# Side-chain replacements in a nanobody designed against a DUF424 protein

Target, a DUF424 family protein from the DPANN group: MIVKVHSTPNGKLFAICDSDILGRVFEEKGRQLDLSSRFYQGEEMPEHELGKLLKDCYVINAVGKKSVAFLVRLKLIDDKNVMTIDNIPYAQCAISPL

Starting nanobody (VHH): QVQLQESGGGLVQPGGSLRLSCAASGRTSSNYWMGWFRQAPGKGREFVASIDWFGILRDYTDSVKGRFTISRDNAKNTMYLQMNNLKPEDTATYYCARTDNILISRPEEDYEHWGQGTQVTVSS

Here is the predicted structure of the unmutated complex.
Amino acid sequence: MIVKVHSTPNGKLFAICDSDILGRVFEEKGRQLDLSSRFYQGEEMPEHELGKLLKDCYVINAVGKKSVAFLVRLKLIDDKNVMTIDNIPYAQCAISPL
Amino acid sequence: QVQLQESGGGLVQPGGSLRLSCAASGRTSSNYWMGWFRQAPGKGREFVASIDWFGILRDYTDSVKGRFTISRDNAKNTMYLQMNNLKPEDTATYYCARTDNILISRPEEDYEHWGQGTQVTVSS
Repeated sequence: MIVKVHSTPNGKLFAICDSDILGRVFEEKGRQLDLSSRFYQGEEMPEHELGKLLKDCYVINAVGKKSVAFLVRLKLIDDKNVMTIDNIPYAQCAISPL
Repeated sequence: QVQLQESGGGLVQPGGSLRLSCAASGRTSSNYWMGWFRQAPGKGREFVASIDWFGILRDYTDSVKGRFTISRDNAKNTMYLQMNNLKPEDTATYYCARTDNILISRPEEDYEHWGQGTQVTVSS
């Protein structure tokens, strides 16, 4: 999984993407998912290392089958909050959603 | 309290372009979705476009797809709507809105915070 960590005053934001879809743009029914952004241009990271870093997360944005499945398995994302664009799953998680 | 202020509206000819801005103040680092809605005289307020906090998920109503582009600059706490190839049917008061919902949403009732609106008029 490709992981980029963004530091903010409120905490760390994790941009997580499957490596095989990085740099692509997907569109469906007026919705656009743009993975060509520098926001996702991070480094390959194994799941066990990522799992340790996620203990200190503020917001997570995950795109792709592997990345979303990992977060669901960790119970950081409820599977009913997973959406798709052009069969690409995506999900977001926040510690303080309000 | 979140406060939203639109700007950039005006009068343009058909085929013209405008760029709307929505400046946000208050707590902004946890904004999940912002959007644009519009209301023509005598009509309900309709969804135009929305963008997530990361600027990577964008949703457009069918009538503006390919002509309008939503974007945001979180360093300036500002959202934009670039409107190209404007048509008379785009004439409306445009409102920016924000929801803290983590899911994509089009219904206006899902948005908790609203600006006061800016007028866009497309006429010969």

The site comprised target strands bearing R31 to D34, V59, N61, M83 and Y90 to A94, with nearby loops and the helical F39 and Y40. The binder's CDR2 ran alongside target Q32 and D34, flanked by contacts from CDR1 and CDR3. Numbering is sequential along each chain rather than by an antibody scheme. All structures and binding effects here were computed, and none was tested experimentally.

## 1. F54→V

Replacing binder F54 with valine weakened the modelled interaction. This CDR2 ring had rested against target L13, F39, V59, N61 and Q92, whereas the mutant had no reliable docking position. Valine was probably too small to span that patch.

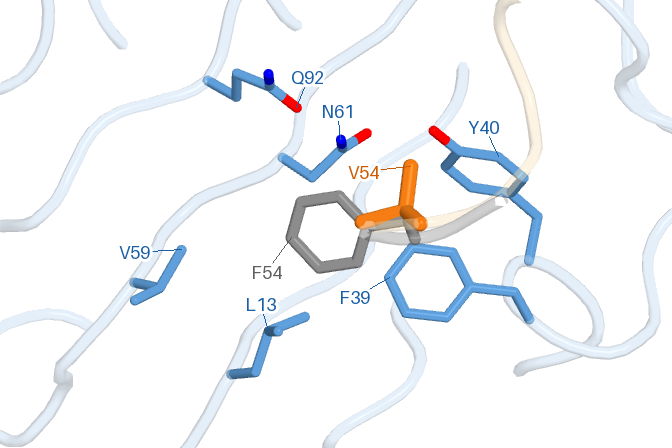
F54→V near target L13, F39, V59 and N61, with the old side chain gray, the new one orange and target residues blue. In every panel, a dashed line is a polar contact in that particular model; a bond that most other predictions lack is treated as absent in the text.

## 2. F54→K

The lysine mutant was expected to be a weaker binder. It could not be placed confidently on the target. Lysine has length but no flat face, and its charge likely suited target L13, F39 and V59 poorly.

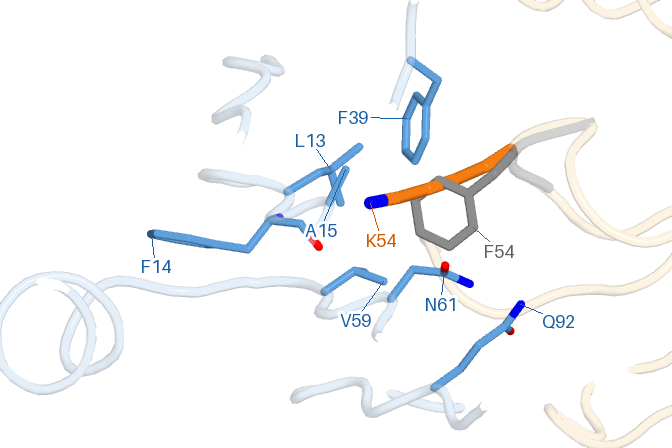
F54→K laid onto the earlier pose, near target L13, F39, V59 and Q92.

## 3. I104→G

Glycine at CDR3 position 104 left the modelled interaction about unchanged, and isoleucine was kept. Its packing against target R31 and M83 dwindled to a graze of R31, suggesting that this side chain contributed little.

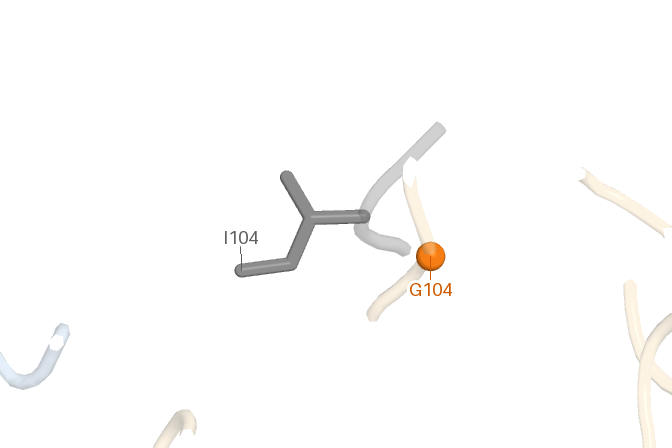
I104→G, with the old binder laid onto the new pose.

## 4. F54→E

With glutamate at binder position 54, the modelled interaction got weaker. Again no dependable pose emerged. Valine and both charges had now fallen short, which pointed to a need for a large nonpolar surface here.

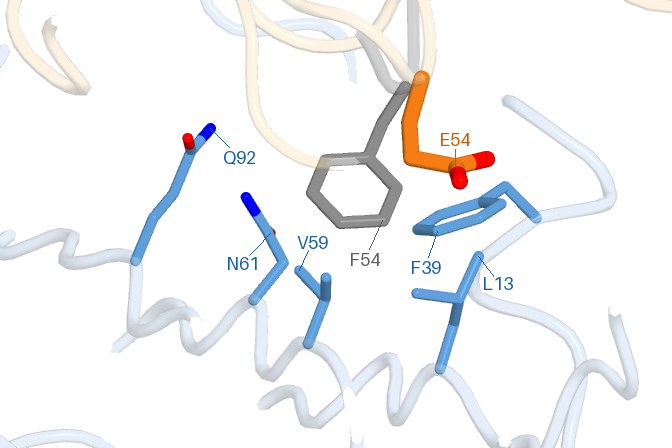
F54→E laid onto the earlier pose, near target L13, F39, V59 and N61.

## 5. R58→H

Histidine in place of CDR2 R58 gave a weaker predicted binder. Arginine had hydrogen-bonded to target Q32 through backbone and side chain, and formed a salt bridge with D34. The mutant's placement was uncertain, perhaps because the shorter, mostly neutral histidine could not reproduce the side-chain interactions.

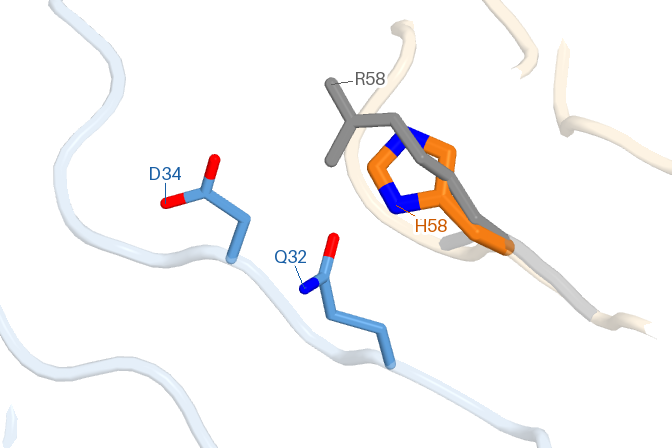
R58→H laid onto the earlier pose, beside target Q32 and D34.

## 6. L57→Q

The modelled interaction weakened when CDR2 L57 became glutamine. Leucine had nestled against target L33 and Y90, while the mutant found no convincing pose. Burying a polar amide there was probably unfavorable.

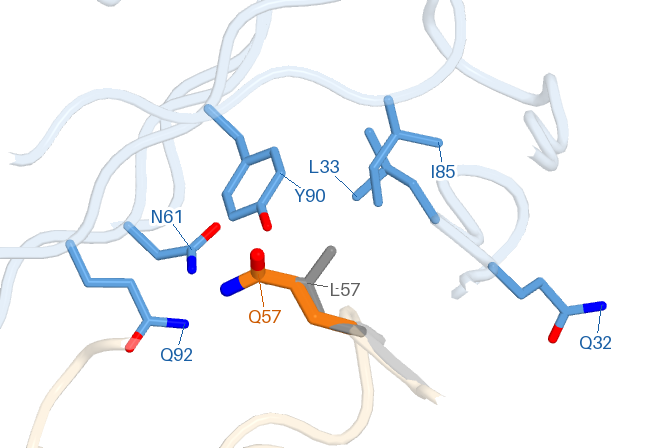
L57→Q laid onto the earlier pose, near target L33, I85 and Y90.

## 7. W33→Y

Tyrosine at CDR1 position 33 strengthened the modelled interaction, and this mutant became the best design so far. Tryptophan had made no consistent target contact; tyrosine brushed target Y90 and Q92, while binder D52 lost its hydrogen bond to Q92. The smaller ring may have fitted better, though these contacts did not clearly explain the gain.

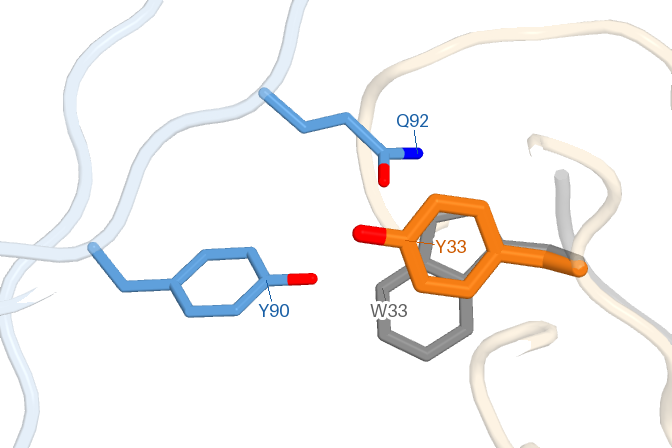
W33→Y beside target Y90 and Q92.

## 8. I56→Y

This CDR2 mutant was expected to be a much weaker binder. Binder I56 had lain against target Y40 and shared a backbone hydrogen bond with D34. With tyrosine, no trustworthy pose remained. The bulky ring may have crowded the site and disturbed the backbone pairing.

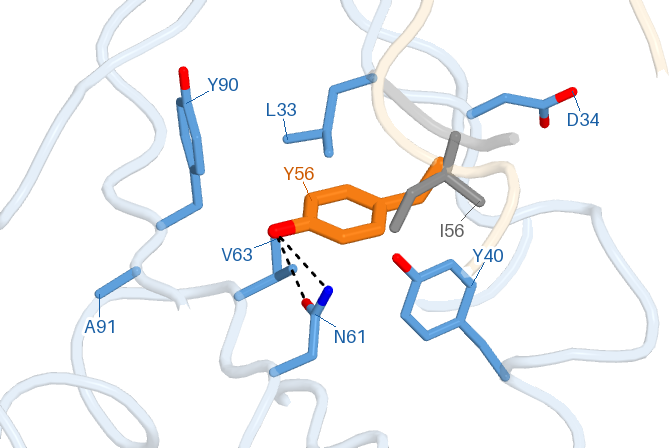
I56→Y near target L33, D34, Y40 and Y90.

## 9. I102→L

Leucine at CDR3 position 102 made the modelled interaction stronger and was carried forward. Isoleucine had grazed target N81, Q92 and C93, and leucine grazed only the first two. However, binder Y33 gained a hydrogen bond to target Q92, so the altered branching may have helped indirectly.

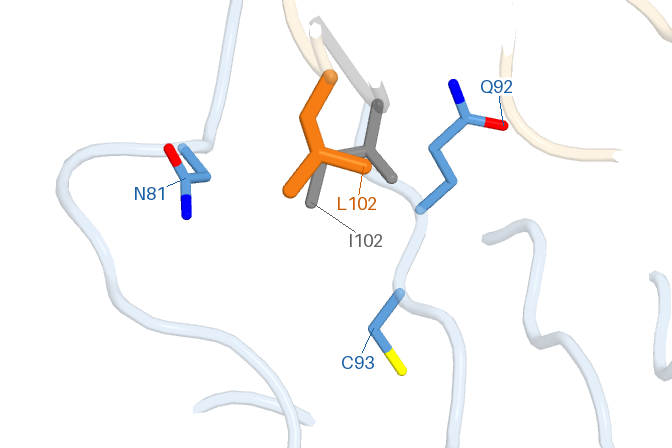
I102→L near target N81, Q92 and C93.

## 10. L102→F

Phenylalanine at the same binder position yielded a weaker predicted binder than the best design so far. Leucine's light contacts with target N81 and Q92 gave way to firmer packing on Q92 alone. The contacts offered no clear reason for the decline.

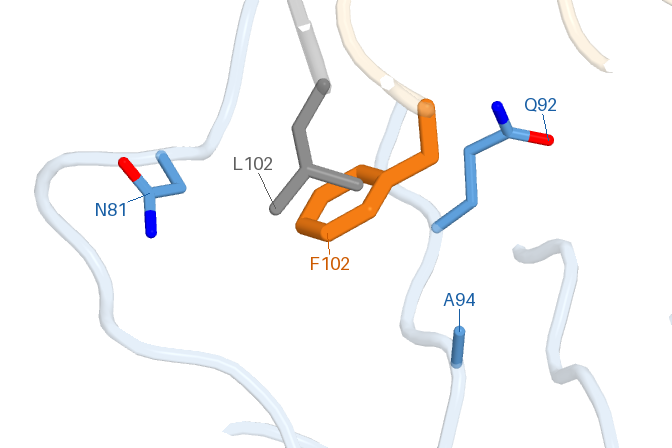
L102→F near target N81, Q92 and A94.

## 11. I104→R

The modelled interaction became much weaker with arginine at binder position 104. Isoleucine had leaned on target M83, but arginine held no steady contact. Binder D52 gained a hydrogen bond to target Q92, while the bonds from binder Y33 to Q92 and D52 to Y90 disappeared, as did binder I56's packing on target F39. Since glycine had been tolerated, repulsion from target R31 was a likelier cause than lost packing.

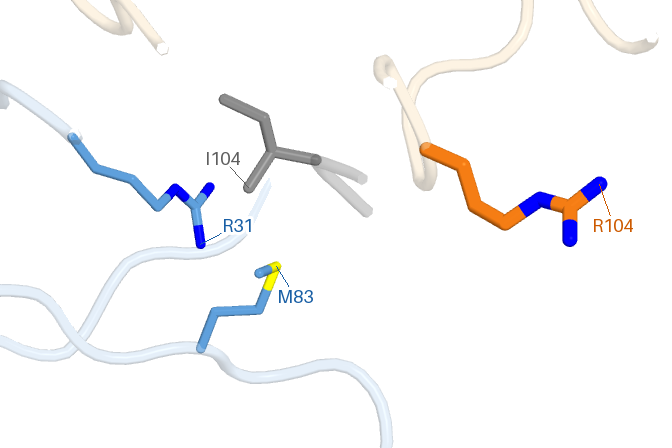
I104→R near target R31 and M83.

## 12. Y32→F

Removing the hydroxyl from CDR1 Y32 produced a stronger predicted binder, now the best design so far. Tyrosine had lacked a stable contact in the preceding design, whereas phenylalanine settled against target Q92, C93 and A94. Binder I56 left target F39 and picked up L33 and Y90, and binder L102 packed against Q92. Without a hydroxyl to desolvate, the ring could plausibly sit closer to the strand.

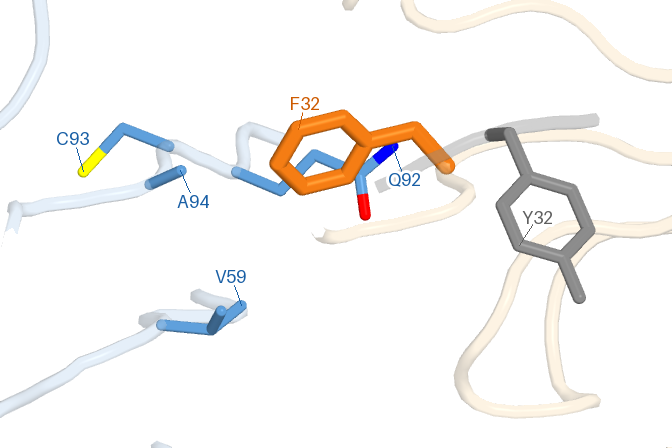
Y32→F near target V59, Q92, C93 and A94.

## 13. L102→F

Repeated with binder F32 present, this replacement weakened the modelled interaction sharply. Leucine had packed against target N81 and Q92; phenylalanine contacted Q92, C93 and A94, and binder S29 gained contact with target N10. The new ring occupied the same stretch as F32, so crowding may have deepened the penalty.

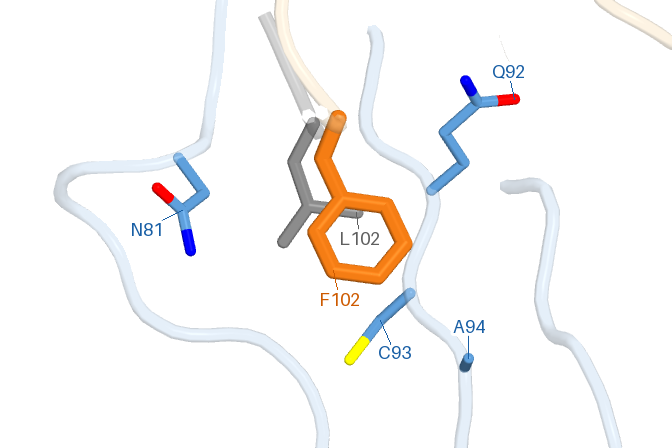
L102→F near target N81, Q92, C93 and A94.

## 14. I104→M

The methionine mutant was expected to bind about as well as the best design so far, so isoleucine stayed. Methionine preserved the packing against target R31 and M83 and added a hydrogen bond to R31 through its backbone, while binder D52 came against target Y90. The position appeared tolerant of different uncharged residues.

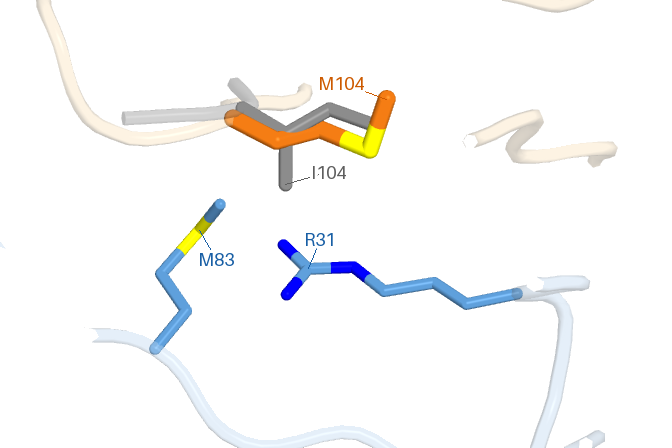
I104→M beside target R31 and M83.

## 15. S30→I

The modelled interaction grew stronger with isoleucine at CDR1 position 30, and the replacement was retained. Serine had only skimmed target Y58 and V59. Isoleucine packed against both and made a backbone hydrogen bond to Y58, probably benefiting from nonpolar surface that serine had left uncovered.

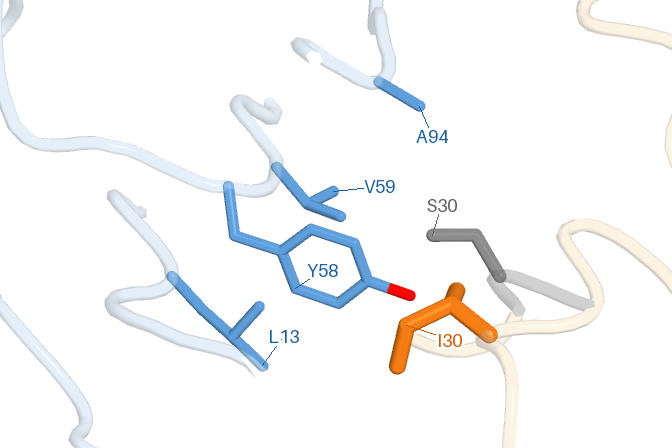
S30→I near target L13, Y58, V59 and A94.

## 16. L57→D

Aspartate at binder position 57 was predicted to make a far weaker binder. Leucine by then sat among target L33, M83, I85 and Y90, and the mutant could not be docked with confidence. As with glutamine, a polar group seemed ill suited to this hydrophobic cluster, and a charge would be especially costly to bury.

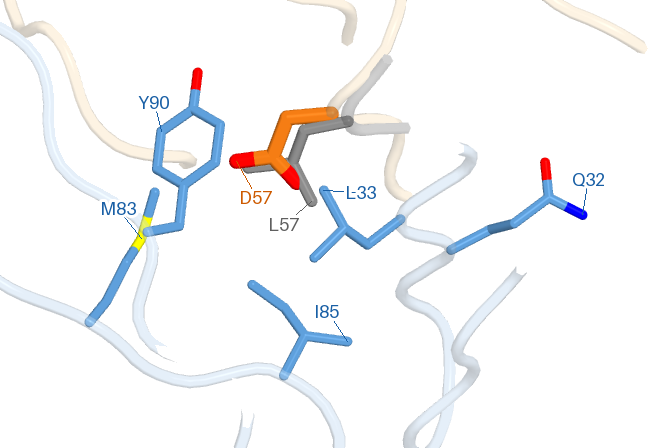
L57→D laid onto the earlier pose, near target L33, M83, I85 and Y90.

## 17. Y33→I

Changing binder Y33 to isoleucine greatly weakened the modelled interaction. The hydrogen bond to target Q92 vanished, leaving no steady contact at this position, and binder F32 lost its packing on target V59, Q92 and A94. New contacts from binder N31 to target V59 and binder I56 to target F39 did not compensate. Tyrosine seemed to offer a combination of size and polar tip that neither isoleucine nor tryptophan matched.

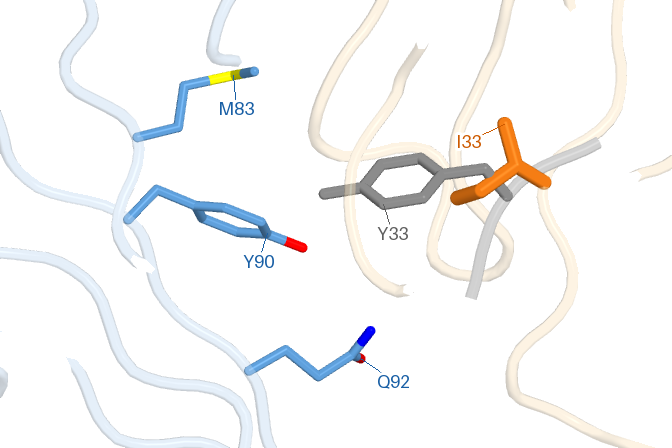
Y33→I near target M83, Y90 and Q92.

## The resulting design and what the target favors

The best design overall came from mutant 15 and carried S30→I, Y32→F, W33→Y and I102→L. It was expected to be a much stronger binder than the starting nanobody, and its interface was modelled with confidence.

Final sequence: QVQLQESGGGLVQPGGSLRLSCAASGRTSINFYMGWFRQAPGKGREFVASIDWFGILRDYTDSVKGRFTISRDNAKNTMYLQMNNLKPEDTATYYCARTDNLLISRPEEDYEHWGQGTQVTVSS

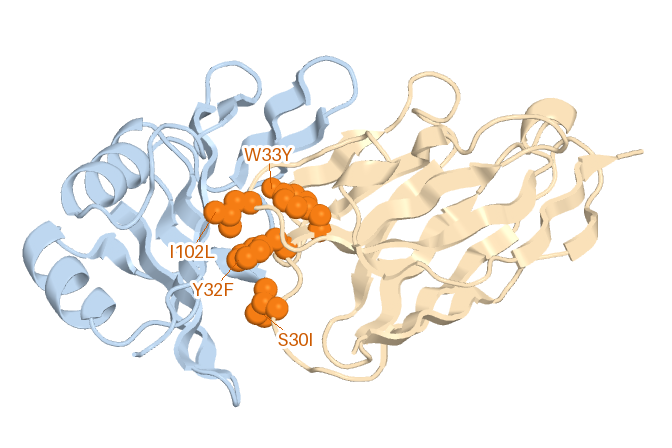
The final complex, with the target pale blue, the binder pale orange and side chains that differ from the start as orange spheres.

The predictions favored a CDR2 anchor, with the backbones of binder I56 and R58 paired to target D34 and Q32. Binder position 54 suited a large nonpolar ring near target F39 and V59, and positions 56 and 57 suited aliphatic side chains against target L33 and Y90. Arginine was preferred to histidine at 58, although its salt bridge was absent from the final model.

Around that anchor, the models favored nonpolar bulk at binder position 30 against target Y58 and V59, phenylalanine at 32 over target Q92 to A94, tyrosine at 33 hydrogen-bonded to Q92, and leucine at 102. They argued against a small or charged side chain at binder position 54, polar groups at 57, aromatic rings at 56 or 102, and arginine at the otherwise tolerant 104, beside target R31.